Target, a DUF3718 domain-containing protein from Silicimonas sp.: MKIETAALVAMSVLATDALAESPAQPLRGLFCASEAHLDAALIRYQAGENMAVILAQLNEFEQVCTLADRISYIVTAPIALGRAGSSGPFKYRAILVAVQVGANLRQIEPPVAVFFFREMPIENAAMET

Starting nanobody: EVQLLESGGGLVQPGGSLRLSCAASGRTSSIVSMAWFRQAPGKERELVSEITREGSTKYADSVKGRFTISRDNSKNTLYLQMNSLKPEDTAVYYCNAVVGIGLNYFDYWGQGTLVTVSS

Modelled complex:
């Protein structure tokens, strides 16, 4: 399946169209700026390393992953990227459109792509083609 | 870090107007949105209005058409123009800013300014 330039354009288009079609979801947990950063974190996490130590080392030179535990990320248009390994968690790419502070939503403009994982699949996620 | 200082609160009659100001200082270039919140006695703090770095605005239903949020980037100052004030608008009004550094988001609060709408 070919996803080069079309994937980049599709992510921008999906962010726009998905906001119209998919409900926004408040999420907490680990969020990364790329699939590669997410994979690097997951390999160490699955080996039993402490997430705070992993994040400190991954973020040594620039902030590439964060643990959203006090502020919920509001994402839309989740795209399933498959599992981490044969039995690992389910990976996703989504569009961060807002952050939730308590009961209040704060818009993020422009929206940004974020990468995260779930132990259980998201019901309405699109598949990467 | 960001510091926020509100001003412009006071006592006003129903139907009157007030303009609140919030002066921002510090690392203001990292602010991605600013907002006004209010808290009436015995109530939870609620969002009144928000403006993003790109200029998009949002209003609570209870203030739409009466309140206008705006921002003067040259002065790093957020404003709330409040018209047609009602007794239920009585609250402490707080300025809030969200700062973004990478994927990390932080919020900062002012100390608040009291608005009383009473005859």
């Amino acid at each position: 399946m070919k996803i080069e330039t079309a994937a980049l354009v599709a992510m921008s288009v999906l962010a726009t169209d998905a906001l119209a079609e998919s409900p926004a979801q408040p999420l907490r947990g680990l969020f990364c700026a790329s699939e590669a950063h997410l994979d690097a974190a997951l390999i160490r996490y699955q080996a039993g390393e402490n997430m705070a130590v992993i994040l400190a080392q991954l973020n040594e030179f620039e902030q590439v992953c964060t643990l959203a535990d006090r502020i919920s990320y509001i994402v839309t248009a989740p795209i399933a990227l498959g599992r981490a390994g044969s039995s690992g968690p389910f990976k996703y790419r989504a569009i961060l459109v807002a952050v939730q502070v308590g009961a209040n939503l704060r818009q993020i403009e422009p929206p940004v792509a974020v990468f995260f994982f779930r132990e259980m699949p998201i019901e309405n996620a699109a598949m990467e083609t | 870090e960001v510091q926020l200082l509100e001003s412009g609160g006071g006592l006003v009659q129903p139907g009157g107007s007030l303009r609140l100001s919030c002066a921002a200082s510090g690392r203001t270039s990292s602010i991605v949105s600013m907002a006004w919140f209010r808290q009436a006695p015995g109530k939870e703090r609620e969002l009144v209005s928000e403006i993003t770095r790109e200029g998009s605005t949002k209003y609570a239903d209870s203030v739409k058409g009466r309140f206008t949020i705006s921002r003067d980037n040259s002065k790093n100052t957020l404003y709330l123009q409040m018209n047609s004030l009602k007794p239920e608008d009585t609250a402490v009004y707080y300025c809030n800013a969200v700062v973004g550094i990478g994927l990390n988001y932080f919020d900062y609060w002012g100390q608040g300014t009291l608005v009383t709408v009473s005859s």

The site spans target strands, including F31, C32, T66, Y73, V99 and R106, and loops, including Q63, R70 and I108 to P110. Both chains are numbered sequentially, without antibody numbering. Every structure and binding outcome here is computed, not measured.

Each candidate makes swaps in the best design so far, initially the starting nanobody, and is compared with it. Residues belong to the binder unless marked as the target's.

## Candidate 1

Q: How does binding shift, if at all, with S33T/A35P/E54D?

A: Predicted binding shifts sharply downward. S33 in CDR1 hydrogen-bonded to target R106, A35 grazed it, and E54 in CDR2 lay against target E109. No reliable pose emerges. Proline may distort the backbone, but no swap is isolated.

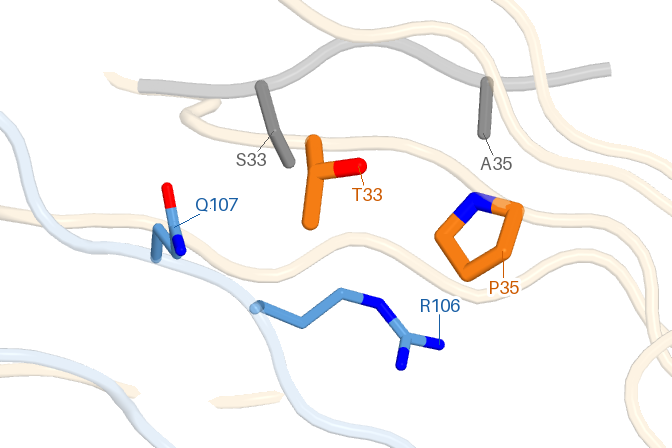
S33T/A35P near target R106 and Q107, with old side chains gray, new ones orange and target residues blue. In every panel, a dashed line is a polar contact in that particular model; some don't hold up in repeat predictions, and the text doesn't count them.

## Candidate 2

Q: Is T52K/S56H/L103N/Y105W a help, a hindrance or neither?

A: A large predicted hindrance. T52 and S56 hydrogen-bonded to target E109, while L103 and Y105 in CDR3 covered largely nonpolar target surface, including F31 and L96. The candidate finds no dependable placement, perhaps because both regions are disturbed together.

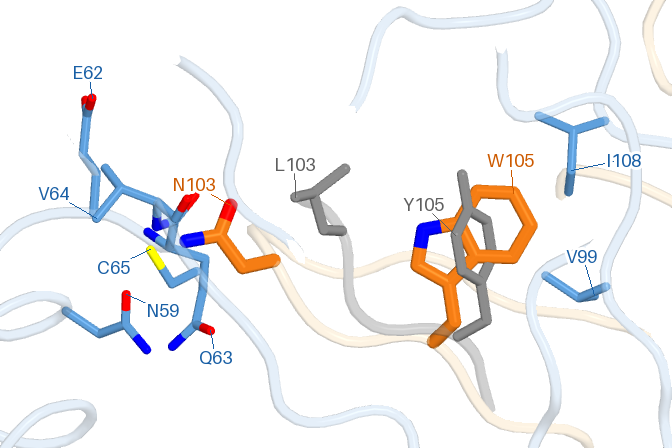
Y105W/L103N, laid onto the earlier pose, near target Q63, V64, V99 and I108.

## Candidate 3

Q: Would E50G/E54M/S56P/N104W be worth keeping?

A: No, predicted binding declines steeply. E50 formed a salt bridge with target R106, and N104 hydrogen-bonded to target Q63 and T66. Glycine removes that charge and tryptophan adds bulk, but with the pose uncertain, the cause stays open.

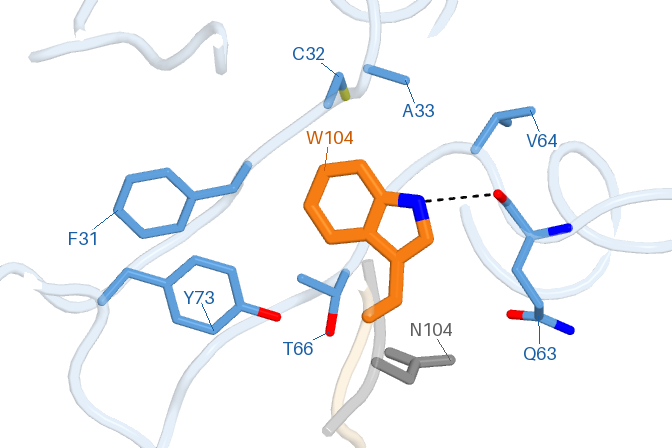
N104W near target Q63, T66 and Y73.

## Candidate 4

Q: What is the effect of N96E?

A: Unfavourable: predicted binding suffers. N96 in CDR3 hydrogen-bonded to target R106. An acid might seem a natural partner for arginine, yet no convincing pose results. Glutamate may be too long here.

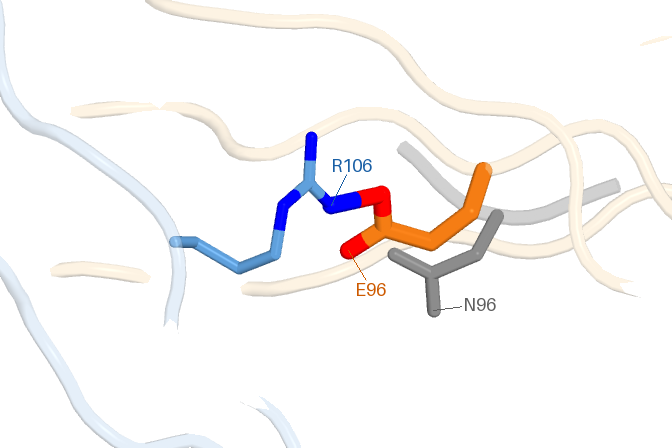
N96E beside target R106.

## Candidate 5

Q: How does binding shift with E54Y?

A: It shifts upward in the prediction, and Y54 is carried forward. E54 rested against target E109, acid beside acid. Tyrosine keeps that contact and reaches target P110, probably easing repulsion while offering the proline a flat ring.

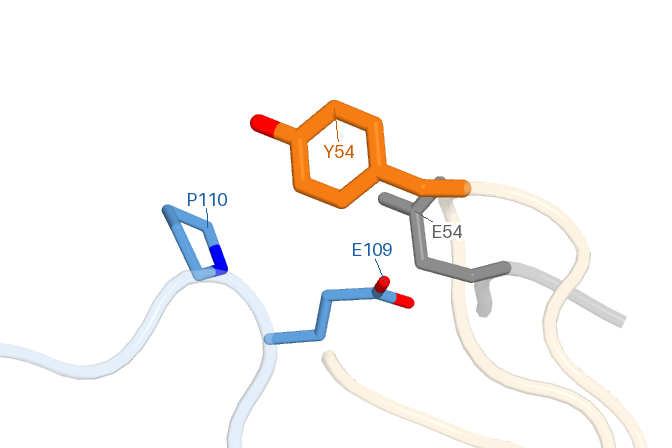
E54Y beside target E109 and P110.

## Candidate 6

Q: What is the verdict on L103I?

A: A predicted help, so I103 stays. Isoleucine keeps the backbone hydrogen bond to target Y73 but trades target F31 and V114 for V64 and C65. Neighbouring N104 now also nestles against target T66. Branching closer to the backbone seems to suit this patch.

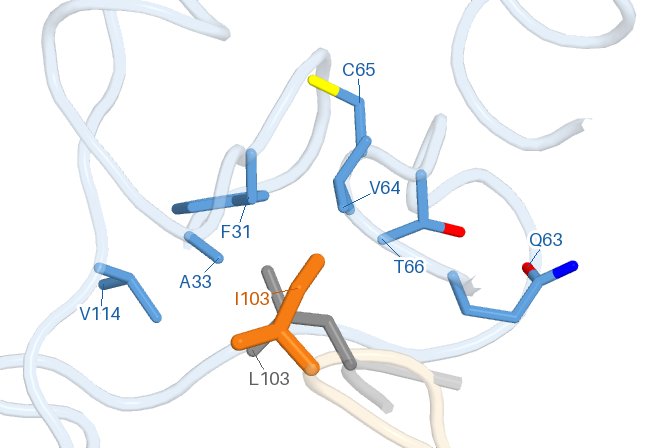
L103I among target F31, V64, C65, T66 and V114.

## Candidate 7

Q: Would S33A/E50K/V98L be worth keeping?

A: Not especially; predicted binding barely changes, and the swaps are dropped. All three original residues touched target R106. The binder now docks differently, with K50 hydrogen-bonding to target Q46 and the target's S87 backbone, and L98 against target Q46. Losing partners for the arginine plausibly prompts the move.

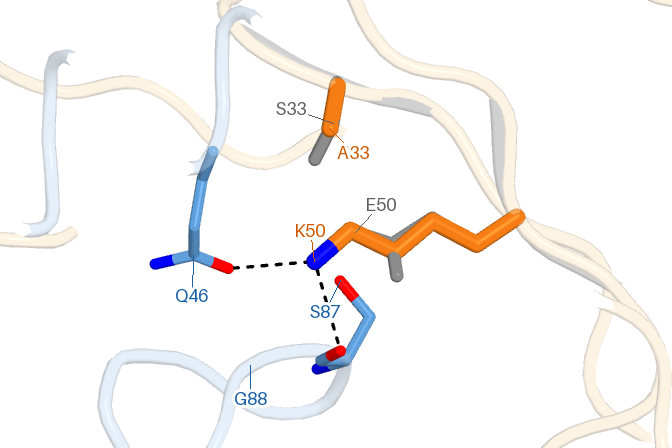
E50K/S33A near target Q46, S87 and G88, with the old binder laid onto the new pose.

## Candidate 8

Q: What is the effect of V32N/S33D/Y54F?

A: Strongly favourable in the prediction, and all three are kept. V32 only brushed target I108, whereas N32 packs against it and hydrogen-bonds to the target's E109 backbone. D33 replaces a hydrogen bond to target R106 with a salt bridge. F54 retains the ring contacts and adds a backbone hydrogen bond to target E109, while T52 and R53 gain packing nearby. This candidate alone cannot divide the credit.

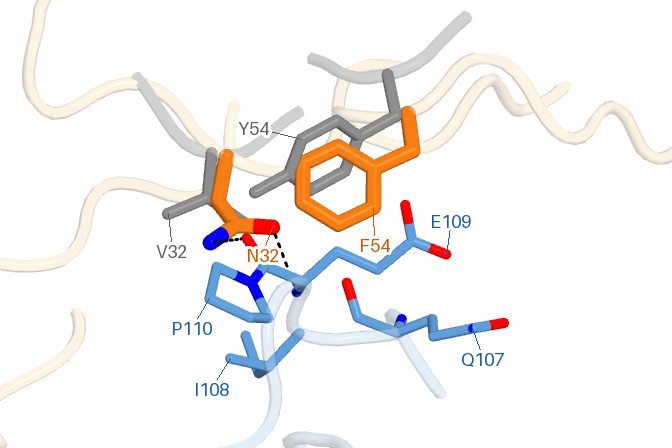
Y54F/V32N along target Q107 to P110.

## Candidate 9

Q: How does binding shift with I103L?

A: Predicted binding shifts downward. Leucine loses target F31, V64 and C65. N104 also loses its packing on target T66, and Y105 its backbone bond to target Y73. The two isomers are the same size, so shape probably matters.

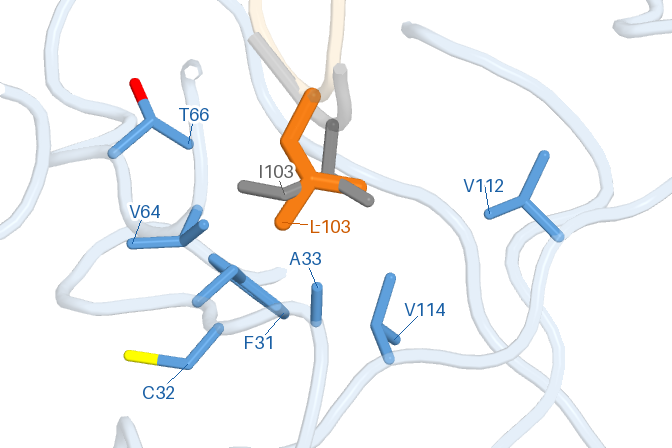
I103L among target F31, C32, A33, V64 and T66.

## Candidate 10

Q: Is S56Y a help, a hindrance or neither?

A: A predicted hindrance. By now S56 in CDR2 only skims target E109, and tyrosine does the same. The contacts do not explain the decline.

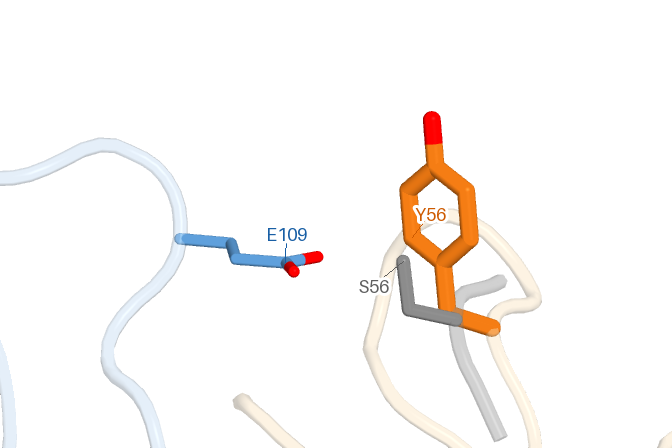
S56Y near target E109.

## Candidate 11

Q: Would V98L be worth keeping?

A: No, predicted binding falls steeply. Leucine in CDR3 keeps valine's contact with target R106 and adds target V99. However, D33, T52 and R53 lose their packing on target R106, Q107 and E109 respectively. In this pose, leucine's shape may push the other loops out of position.

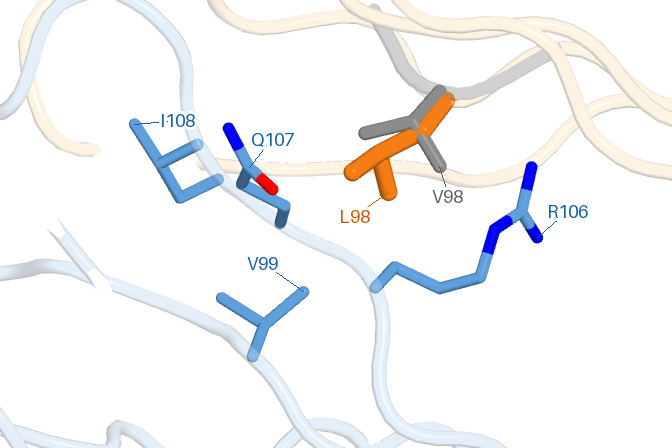
V98L near target V99 and R106, with the old binder laid onto the new pose.

## Candidate 12

Q: What is the effect of F54R/I103T/Y105I?

A: Very unfavourable: predicted binding suffers badly. The rings that lay against target P110 and Y73 are gone, and position 103 becomes smaller and more polar. No trustworthy pose remains, probably reflecting lost nonpolar packing.

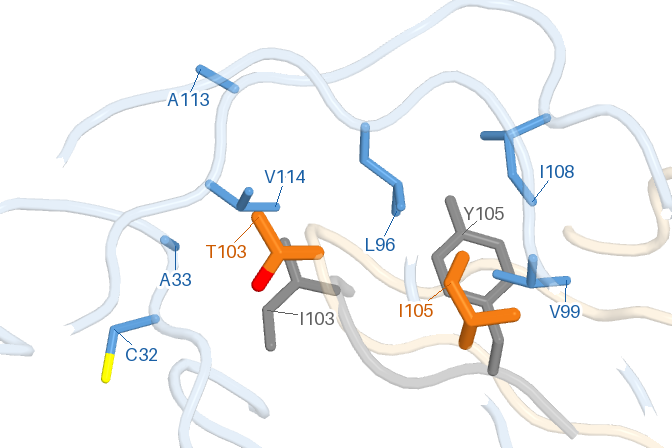
I103T/Y105I near target C32, A33, L96, V99 and I108.

## Candidate 13

Q: How does binding shift with A35V/R53L/N104R/Y105F?

A: It shifts upward in the prediction, and all four are carried forward. V35 packs against target R106, which alanine hardly reached, and L53 maintains contact with target E109. R104 lies along target Q63 and T66, hydrogen-bonding to the glutamine instead of the threonine. F105 keeps tyrosine's packing but loses the backbone bond to target Y73. Elsewhere, D107 gains a salt bridge to target R70, while E50 loses its bridge to target R106. The gain belongs to the group.

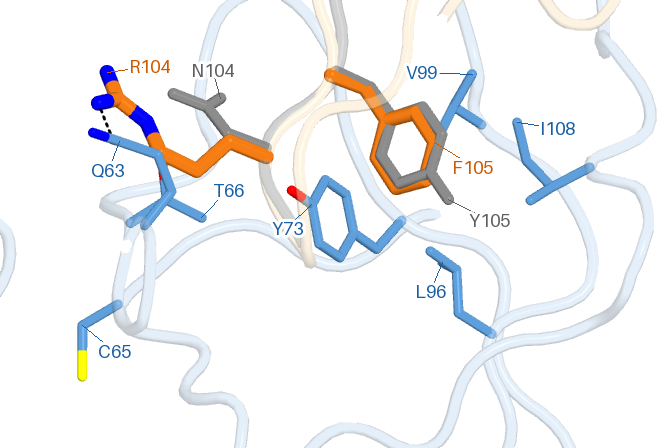
Y105F/N104R near target Q63, T66, Y73, L96 and V99.

## Candidate 14

Q: What is the verdict on N32V?

A: A large predicted hindrance. Valine's side chain cannot hydrogen-bond to the target's E109 backbone, and it scarcely meets target I108. T52, L53 and F54 also lose contacts with target Q107 or E109. This lone reversal suggests that N32 helps seat CDR2 as well as CDR1.

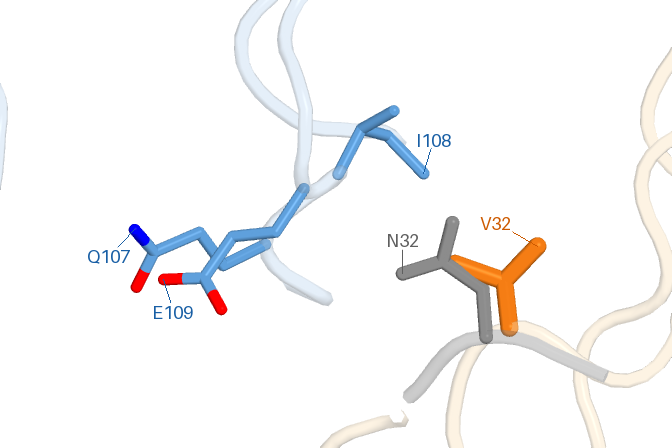
N32V beside target Q107, I108 and E109.

## Candidate 15

Q: Would E50M/A97E/R104T be worth keeping?

A: No, predicted binding drops sharply. T104 preserves arginine's contacts with target Q63 and T66, while M50 and E97 lose their faint contact around target R106. N32 releases target I108 and E109, and D33 stops packing on target R106. The trouble may therefore lie in how CDR1 sits.

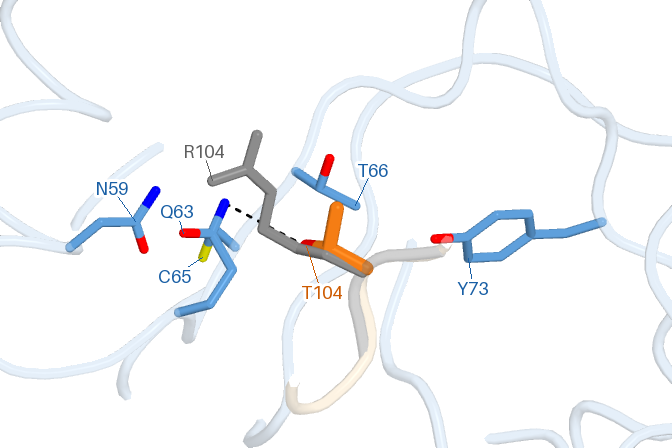
R104T near target Q63 and T66.

## Candidate 16

Q: What is the effect of L53A/G55R/D107L?

A: Strongly unfavourable in the prediction. A53 still touches target E109, while R55 loses glycine's slight contact with it. L107 in CDR3 keeps its packing on target I71 and V101 but cannot form a salt bridge with target R70. That loss is a plausible cause, though replacing glycine could also strain CDR2.

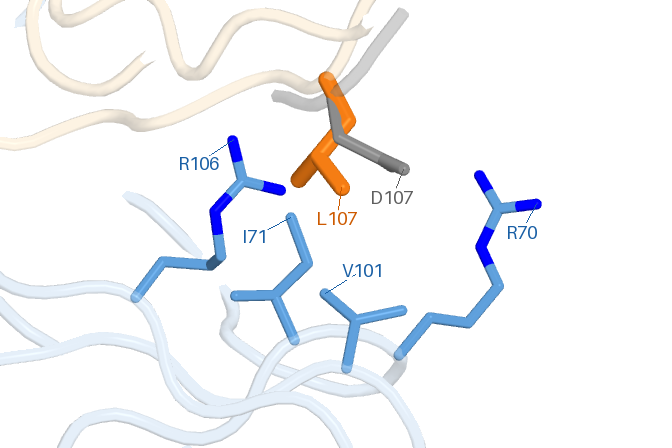
D107L near target R70, I71 and V101.

## Candidate 17

Q: How does binding shift with D33S/L53R/F54G/I103L?

A: Predicted binding shifts far downward. S33 hydrogen-bonds to target R106 in place of a salt bridge, although E50 regains its own. R53 and G54 hardly reach target E109, and L103 gains target F31 but loses V64, C65 and T66. Several losses probably add up.

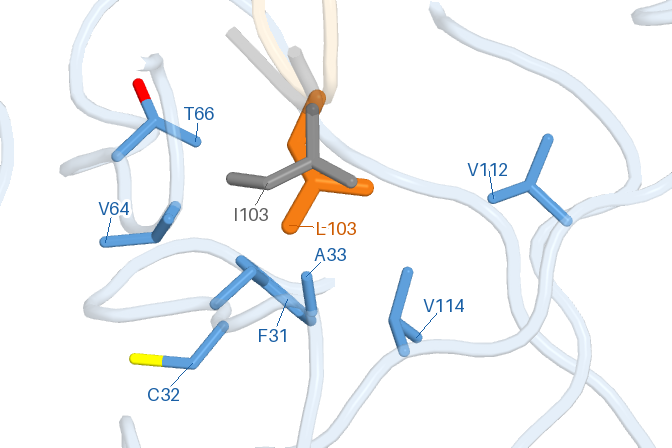
I103L near target F31, V64, T66 and V114.

## Candidate 18

Q: Is F54Y/G55L/V98I/I103V a help, a hindrance or neither?

A: Neither, really: predicted binding is about the same, and the swaps are not kept. Y54 matches phenylalanine's contacts, L55 makes no lasting one, and I98 adds target V99. V103 covers less surface but retains target C32, A33 and C65. These swaps may be tolerated, or their effects may cancel.

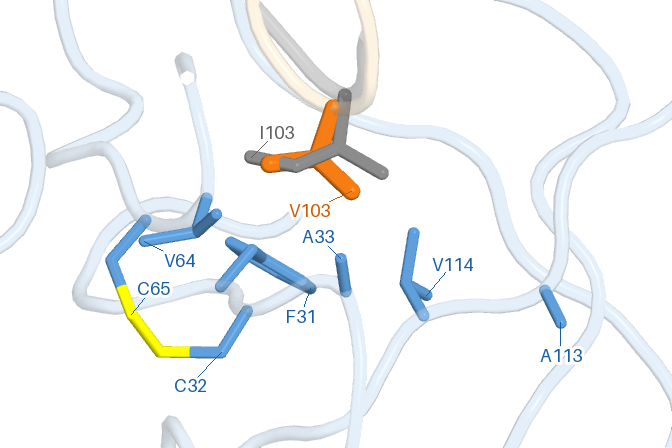
I103V among target C32, A33, V64 and C65.

## What the target wants

The best design overall is candidate 13, which carries V32N/S33D/A35V/R53L/E54F/L103I/N104R/Y105F. It is predicted to bind far better than the start, with a confidently modelled interface.

Its sequence: EVQLLESGGGLVQPGGSLRLSCAASGRTSSINDMVWFRQAPGKERELVSEITLFGSTKYADSVKGRFTISRDNSKNTLYLQMNSLKPEDTAVYYCNAVVGIGIRFFDYWGQGTLVTVSS

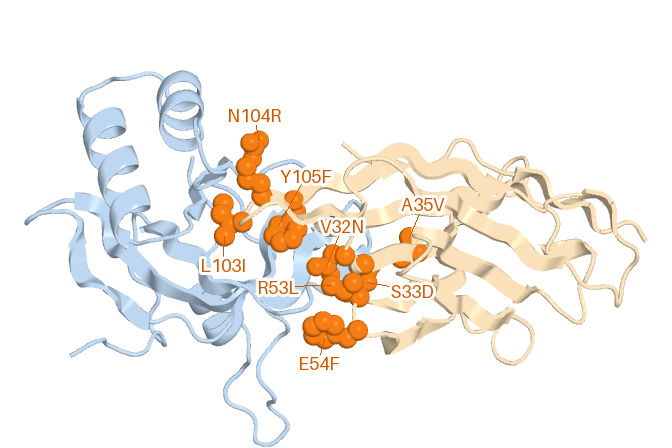
The whole final complex, with the target pale blue, the binder pale orange and side chains that differ from the start as orange spheres.

Along target R106 to P110, the predictions favor asparagine at binder position 32 to bond with the backbone, and an aromatic ring at 54 against the proline. Target R106 is best served, among these designs, by acidic D33, polar N96 and compact, nonpolar V35 and V98.

In CDR3, the predictions favor isoleucine at 103 for the patch around target C32, V64 and C65. The best design also uses polar R104 at target Q63, aromatic F105 against target Y73, L96 and V99, and acidic D107 opposite target R70, though none of these three was tested alone.

Single swaps argue against valine at 32, tyrosine at 56, glutamate at 96, and leucine at 98 or 103. Combined swaps suggest caution with prolines and with removing rings or salt bridges. Above all, the predictions favor side chains that fit their own site while leaving the other loops seated.